Substitutions in a minibinder designed against DinB

The starting design was a 94-residue minibinder with three helices, modelled against the putative damage-inducible protein DinB from Thermoactinomycetaceae. All structures and binding effects described here came from computation rather than measurement.

Target sequence: MTKEEYLNDWKRSRAYTRNVMEAMPEDRADFRPADGMMSFREQLLHILYAEEWFLRGILENDWEQRSEFTAENHPDLPSVKAAYPSASERHWKWIEGMEDLEELVKTPLSDQPIPKKTLLRKLVGHEIHHRGQLIVYLRMCGAEPPAYQV

Starting design: HRRRISRQSRDNARYIARKIRRLRRRARNNPSFRRRVDRIEEQFRRFIEDLEALAAASSAAERRRRKALATRSYFMLLFMIEMLEEDIAADEQQ

Computed backbone of the complex, before any changes:
Amino acid sequence: MTKEEYLNDWKRSRAYTRNVMEAMPEDRADFRPADGMMSFREQLLHILYAEEWFLRGILENDWEQRSEFTAENHPDLPSVKAAYPSASERHWKWIEGMEDLEELVKTPLSDQPIPKKTLLRKLVGHEIHHRGQLIVYLRMCGAEPPAYQV
Amino acid sequence: HRRRISRQSRDNARYIARKIRRLRRRARNNPSFRRRVDRIEEQFRRFIEDLEALAAASSAAERRRRKALATRSYFMLLFMIEMLEEDIAADEQQ
Repeated sequence: MTKEEYLNDWKRSRAYTRNVMEAMPEDRADFRPADGMMSFREQLLHILYAEEWFLRGILENDWEQRSEFTAENHPDLPSVKAAYPSASERHWKWIEGMEDLEELVKTPLSDQPIPKKTLLRKLVGHEIHHRGQLIVYLRMCGAEPPAYQV
Repeated sequence: HRRRISRQSRDNARYIARKIRRLRRRARNNPSFRRRVDRIEEQFRRFIEDLEALAAASSAAERRRRKALATRSYFMLLFMIEMLEEDIAADEQQ
């Protein structure tokens, strides 16, 4: 998979996540399906947090950085919706600027150094995983999920 | 000190502890997976420290800061667990 093919897949995945986000009633944003599960709002923030942590870890070799994508900094669904465009554009530009995707990266997520492209693949998979959960949240709250997007 | 930790935070900690126990069992025959569980346990200790610091916070500003740190620790734990679960599942399908 080329970087351009990856970026196209990433953009489509993010667009689908944003459609899922738009489908939730604002007053249900803190819904949790069960004890110990993230709320809908926390899930959306977790997607951005993980992505920023990953990308900065790859680019800066710093896995101790802090992210703004917390429930305290984004206390309602409108604030999460407002954060998604700028965060997504920043992350897209970081990926676009990466040069050697075969380069190995040391990361706390693996016992051995692994290629940048492997970490990038895990990010899209992570978003897909959480988006799939969020579709169930929508159904449990009586909202209609958006049509499946390829 | 437990009395000051919220019910939500205690539930989150119990959930993570259960996931770690399951991961330890699933990883028992793979040294690389065992080392990753060790790293998750280290991060879990940091999460507990963050919750205790939040419970001990004496001002609204400090509580907000400590809660943000605890939330970050929790998100990091979830991500590390999710990645290891994915890798264990892929290995089991070999």

The binder's third helix supplied most of the interface. Its F75, M76 and F79 lay against a helical stretch of the target that includes H46, Y49, W53 and F54, while its E82, M83 and D87 reached the region of target K122, H126 and H130. Arginines on the second helix met target loops at E64, L109 and D111, and the first helix approached target R32 and D35.

Step 1 introduced L69F/E82G into the third helix, where L69 had grazed target R66 and E82 had hydrogen-bonded to target H126 and H130. The variant ranked worse than the starting design. It could not be placed reliably on the target, so its contacts were unknown. Glycine may have cost both the histidine bonds and some helix stability, although its effect was not separated from that of L69F.

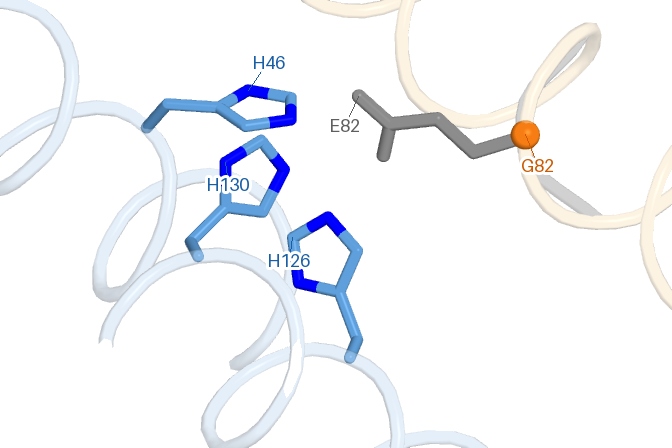
E82G, laid onto the starting pose near target H46, H126 and H130, with the old side chain in gray, the new one in orange and target residues in blue. Each close-up shows one of several predicted models, with close polar atoms joined by dashes; the text goes by what most predictions agree on, which may be fewer bonds.

In step 2, R24Q/F75G changed a first-helix arginine with no lasting target contact and a phenylalanine that rested against target E42, L45, H46 and Y49. The pair was expected to reduce affinity and was dropped. Q24 also lacked a stable partner, and G75 only brushed target H46. Losing the ring's broad packing surface was the likely cause, which a new contact between binder R72 and target Q65 apparently did not offset.

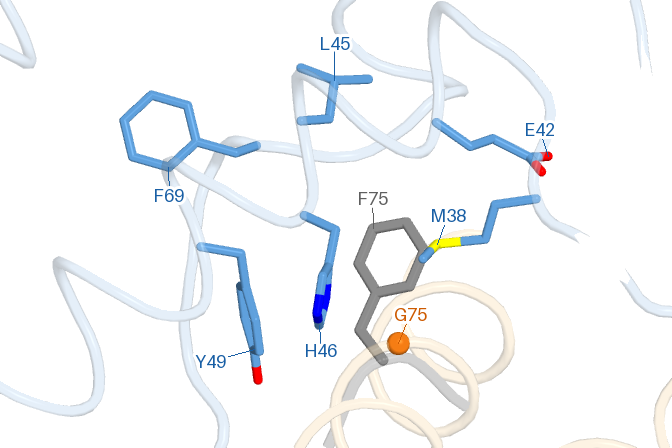
F75G beside target M38, E42, L45, H46, Y49 and F69.

Step 3 combined L69I/M83Y, at the leucine bordering target R66 and a methionine lying against target L109, K122 and H126. The ranking was essentially unchanged, and the starting design was retained. I69 remained peripheral, while Y83 kept target L109 and K122 and exchanged H126 for F54. Nearby, binder F79 shifted from target H126 to H46, and binder E82 lost its bond to target H130, so gains and losses may have cancelled.

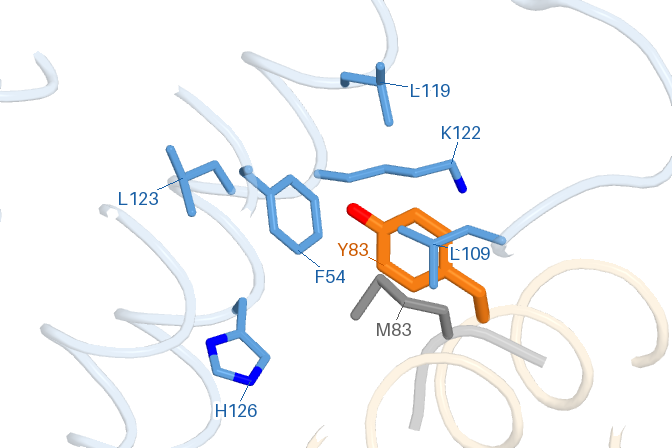
M83Y among target F54, L109, K122 and H126.

Step 4, L69A/L78E, altered the same leucine near target R66 and another that touched target M38. The computed effect was about neutral, and neither substitution was kept. A69 made no consistent contact, whereas E78 still lay against M38, joined by binder Y74. The methylene groups of glutamate could plausibly supply the modest packing needed there.

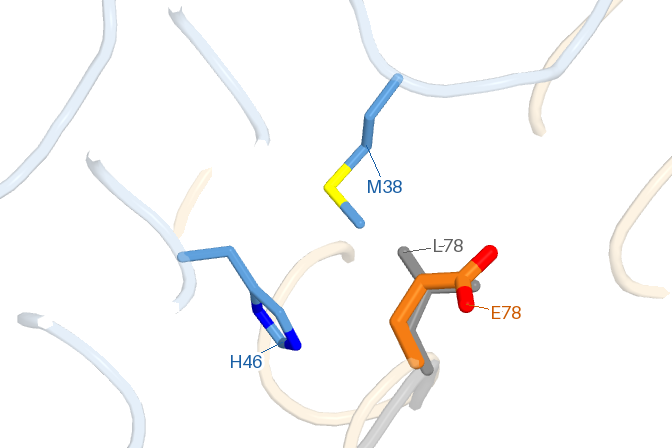
L78E next to target M38 and H46.

In step 5, M76N/E86D replaced a methionine resting on target W53 and a glutamate at the edge of target K122. This variant ranked worse than the starting design, and no dependable binding geometry emerged. A short, polar asparagine was probably a poor partner for the tryptophan ring, though E86D may also have contributed.

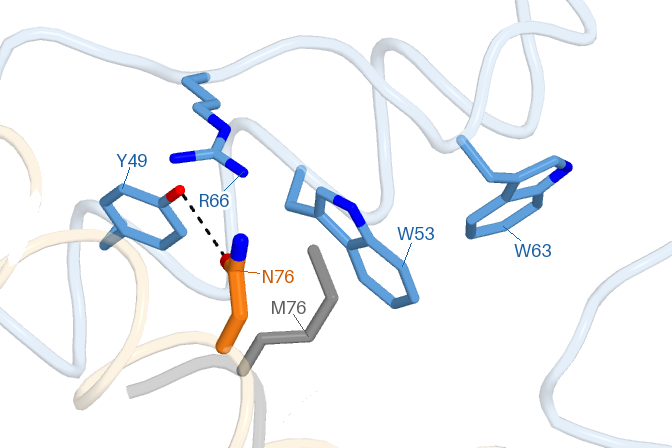
M76N with target Y49, W53, W63 and R66.

Step 6 tested M83H alone, at the position facing target L109, K122 and H126. The substitution was computed to be unfavorable and was discarded. The binder's placement became uncertain, leaving no contacts to interpret. Because tyrosine had been tolerated, the difficulty was more likely histidine's greater polarity and smaller nonpolar surface than the presence of a ring.

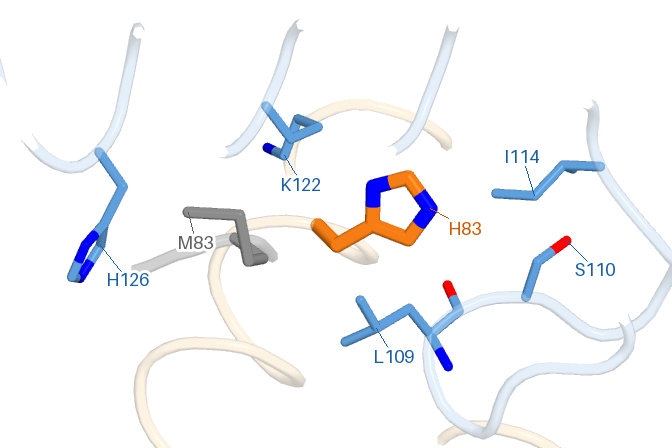
M83H near target L109, S110, I114, K122 and H126.

Step 7 made the single substitution R72S in the third helix. The arginine had lain against target Y49 and R66, bringing two positive charges close together. The variant ranked far better and became the best design so far. S72 retained both neighbors and added a hydrogen bond to Y49. Target R66 formed a salt bridge with binder D50, although it also came near binder R46. Elsewhere, binder R39 met target P108, and binder D11 no longer crowded the similarly charged target D35. The small, neutral serine probably relieved repulsion and gave R66 room to pair with an acidic residue.

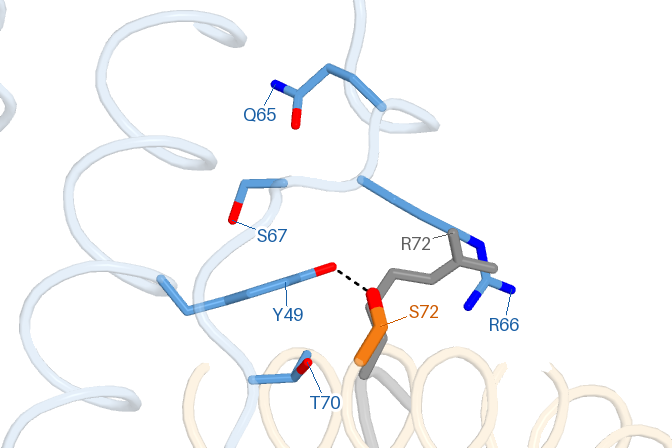
R72S beside target Y49, Q65, R66, S67 and T70.

Step 8 added A68S/M76I to that design. A68 had made only glancing contact with target T70 and E72, and M76 had leaned on target W53. The combination was expected to enhance affinity, and both substitutions were carried forward. S68 hydrogen-bonded to T70 and settled against E72, while I76 touched target Y49 as well as W53. The gain could have come from the new hydroxyl, from a compact hydrophobic group meeting both aromatic rings, or from the two together.

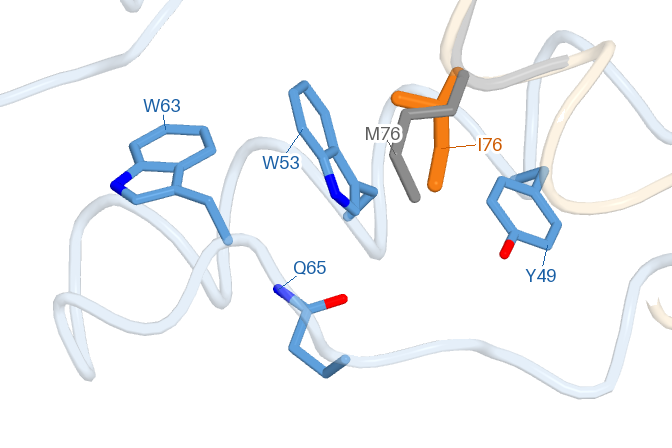
M76I with target Y49, W53, W63 and Q65.

In step 9, S72T/E82Q modified the serine bonded to target Y49 and the glutamate bonded to target H126 and H130. The result ranked far worse than the best design so far. T72 stayed against target Y49 and R66 but lost the hydrogen bond. Q82 touched target H126 and H129, keeping a hydrogen bond only to H130, and a salt bridge from binder E86 to target K122 disappeared. Threonine's extra methyl may have misdirected its hydroxyl, and the amide may have suited the histidines less well, but the two effects could not be separated.

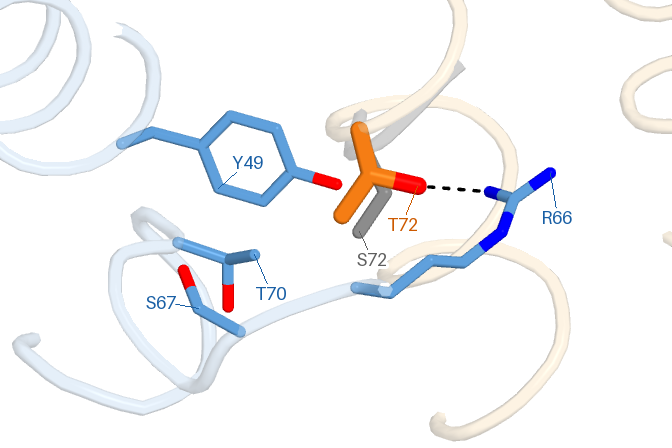
S72T near target Y49, R66, S67 and T70.

Step 10 examined R39S/S73E. On the second helix, R39 had touched target P108, bonded to the S110 backbone and formed a salt bridge with D111, while binder S73 had hydrogen-bonded to target R66. Predicted affinity changed little, and the pair was not adopted. S39 let go of the target loop, and E73 formed a salt bridge with R66 as binder D50 lost its own. The second helix's other contacts with that loop may have made R39 dispensable.

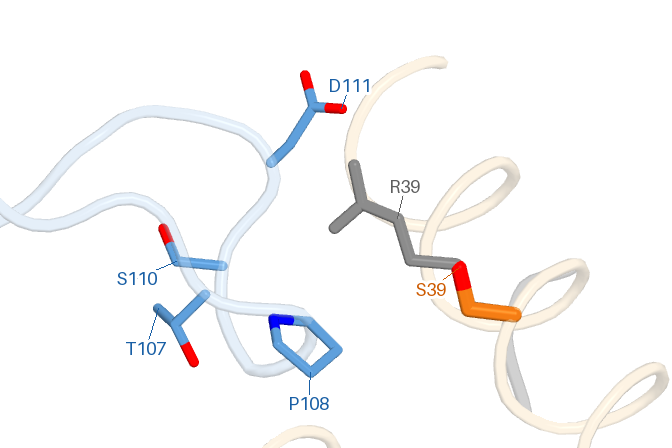
R39S opposite target T107, P108, S110 and D111.

Step 11 introduced K67A/E82Y, at a lysine lying against target E72 and the glutamate bonded to target H126 and H130. This pair was computed to be favorable and was incorporated into the best design so far. A67 still touched E72. Y82 lay against target H126 and H129 and hydrogen-bonded to the backbone of G125 and H126, while salt bridges from binder R7 and E86 to target D35 and K122, respectively, were lost. Tyrosine's combination of an aromatic face and a hydroxyl, which neither glycine nor glutamine offered, was a plausible explanation, although K67A may have shared in the gain.

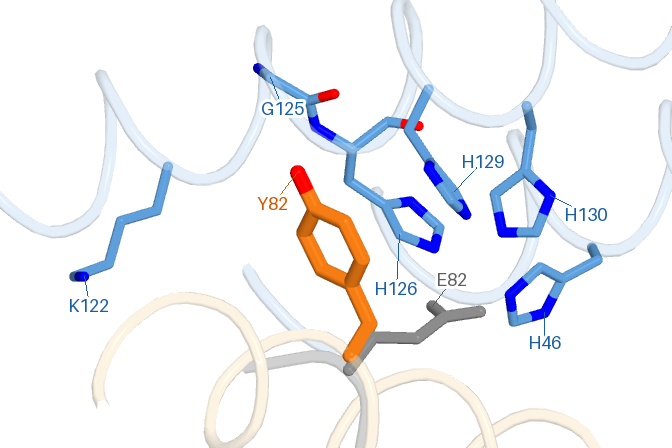
E82Y among target H46, K122, G125, H126, H129 and H130.

In step 12, A60P changed a residue early in the third helix that had no persistent contact with the target. The variant ranked about the same and was set aside. P60 likewise stayed clear of the interface, and proline was probably tolerated because it disturbs little near the beginning of a helix.

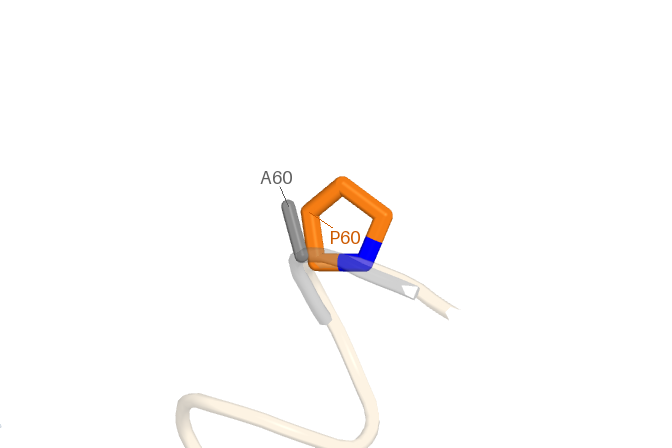
A60P, with no target residue close enough to be drawn.

Step 13 paired D11S/L69V. D11 had skimmed target D35 and G36 from the first helix, and L69 by now rested on target R66 with a backbone hydrogen bond. No appreciable change in affinity was predicted, so the best design so far stood. S11 bonded to the G36 backbone, but V69 kept only slight contact with R66, and binder L78 parted from target H46. A small gain at one site may have balanced losses at the others.

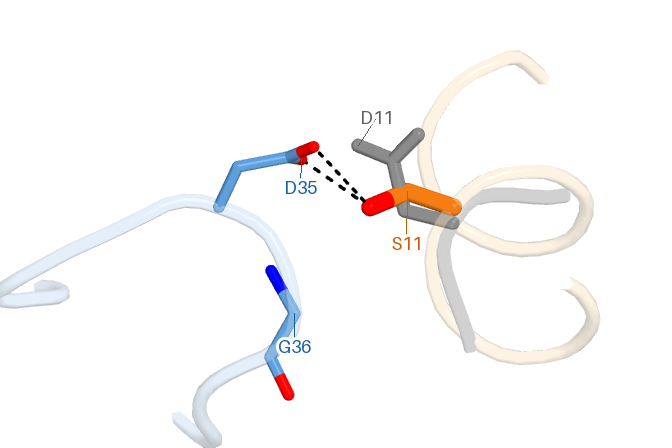
D11S beside target D35 and G36.

Step 14, A67E/M83P, replaced the alanine next to target E72 and the methionine against target L109 and K122. Together they were computed to be strongly unfavorable, and neither was retained. E67 put a negative charge beside E72, P83 made no sustained target contact, and binder Q8, R64 and F75 also lost interactions. Charge repulsion, lost hydrophobic packing and distortion of the third helix by an internal proline could all have contributed.

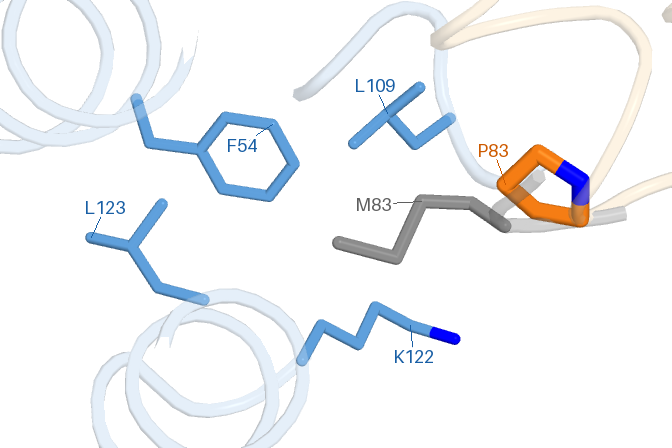
M83P with target F54, L109, K122 and L123.

In step 15, I76F/M80Y placed aromatic rings where isoleucine had touched target Y49 and W53 and methionine had touched target L109. The variant ranked worse than the best design so far. F76 additionally reached target R66 and Y80 added target W53 and P108, while binder R39 lost its bond to the target S110 backbone. The broader contacts did not explain the decline, though two bulky rings may have crowded the area around W53.

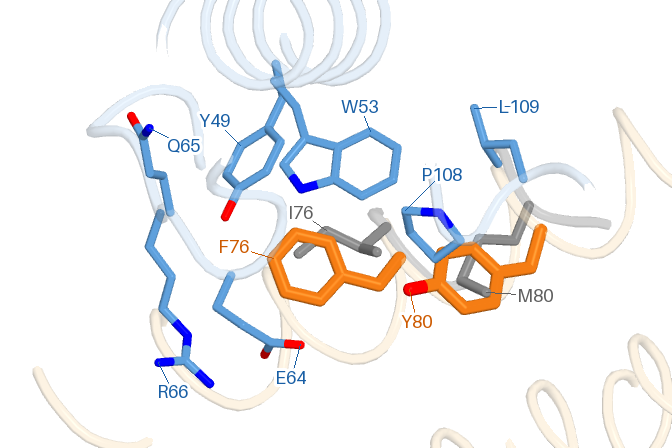
I76F/M80Y near target Y49, W53, R66, P108 and L109.

The best design overall came from step 11 and carried K67A/A68S/R72S/M76I/E82Y. It ranked far better than the starting design, and its interface was predicted with confidence.

Final design: HRRRISRQSRDNARYIARKIRRLRRRARNNPSFRRRVDRIEEQFRRFIEDLEALAAASSAAERRRRASLATSSYFILLFMIYMLEEDIAADEQQ

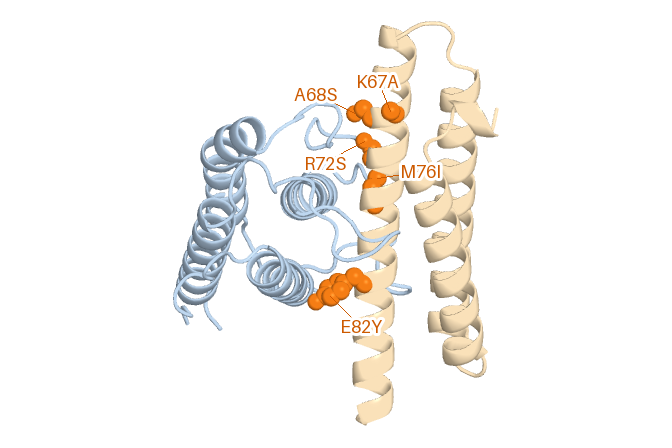
The final complex, with the target in pale blue, the binder in pale orange and the side chains that differ from the start as orange spheres.

Overall, the predictions favored a third helix with a hydrophobic center: binder F75 and F79 against the target surface from L45 to F54, a medium-sized nonpolar residue at 76 beside target Y49 and W53, and methionine or tyrosine at 83 against target L109 and K122. Serine at binder position 72, bonded to target Y49 and neutral beside R66, was the only gain demonstrated by a single substitution. Tyrosine at 82 against the target histidines, serine at 68 beside target T70, isoleucine at 76 and alanine at 67 were favored as members of pairs. Second-helix arginines and binder D87 supplied surrounding polar contacts, while binder positions 11, 39, 60, 69, 73 and 78 tolerated some variation. The predictions argued against arginine at 72 and histidine at 83 and, on paired evidence, against glycine at 75 or 82, threonine at 72 with glutamine at 82, asparagine at 76, large rings at both 76 and 80, and an acid at 67 with proline at 83.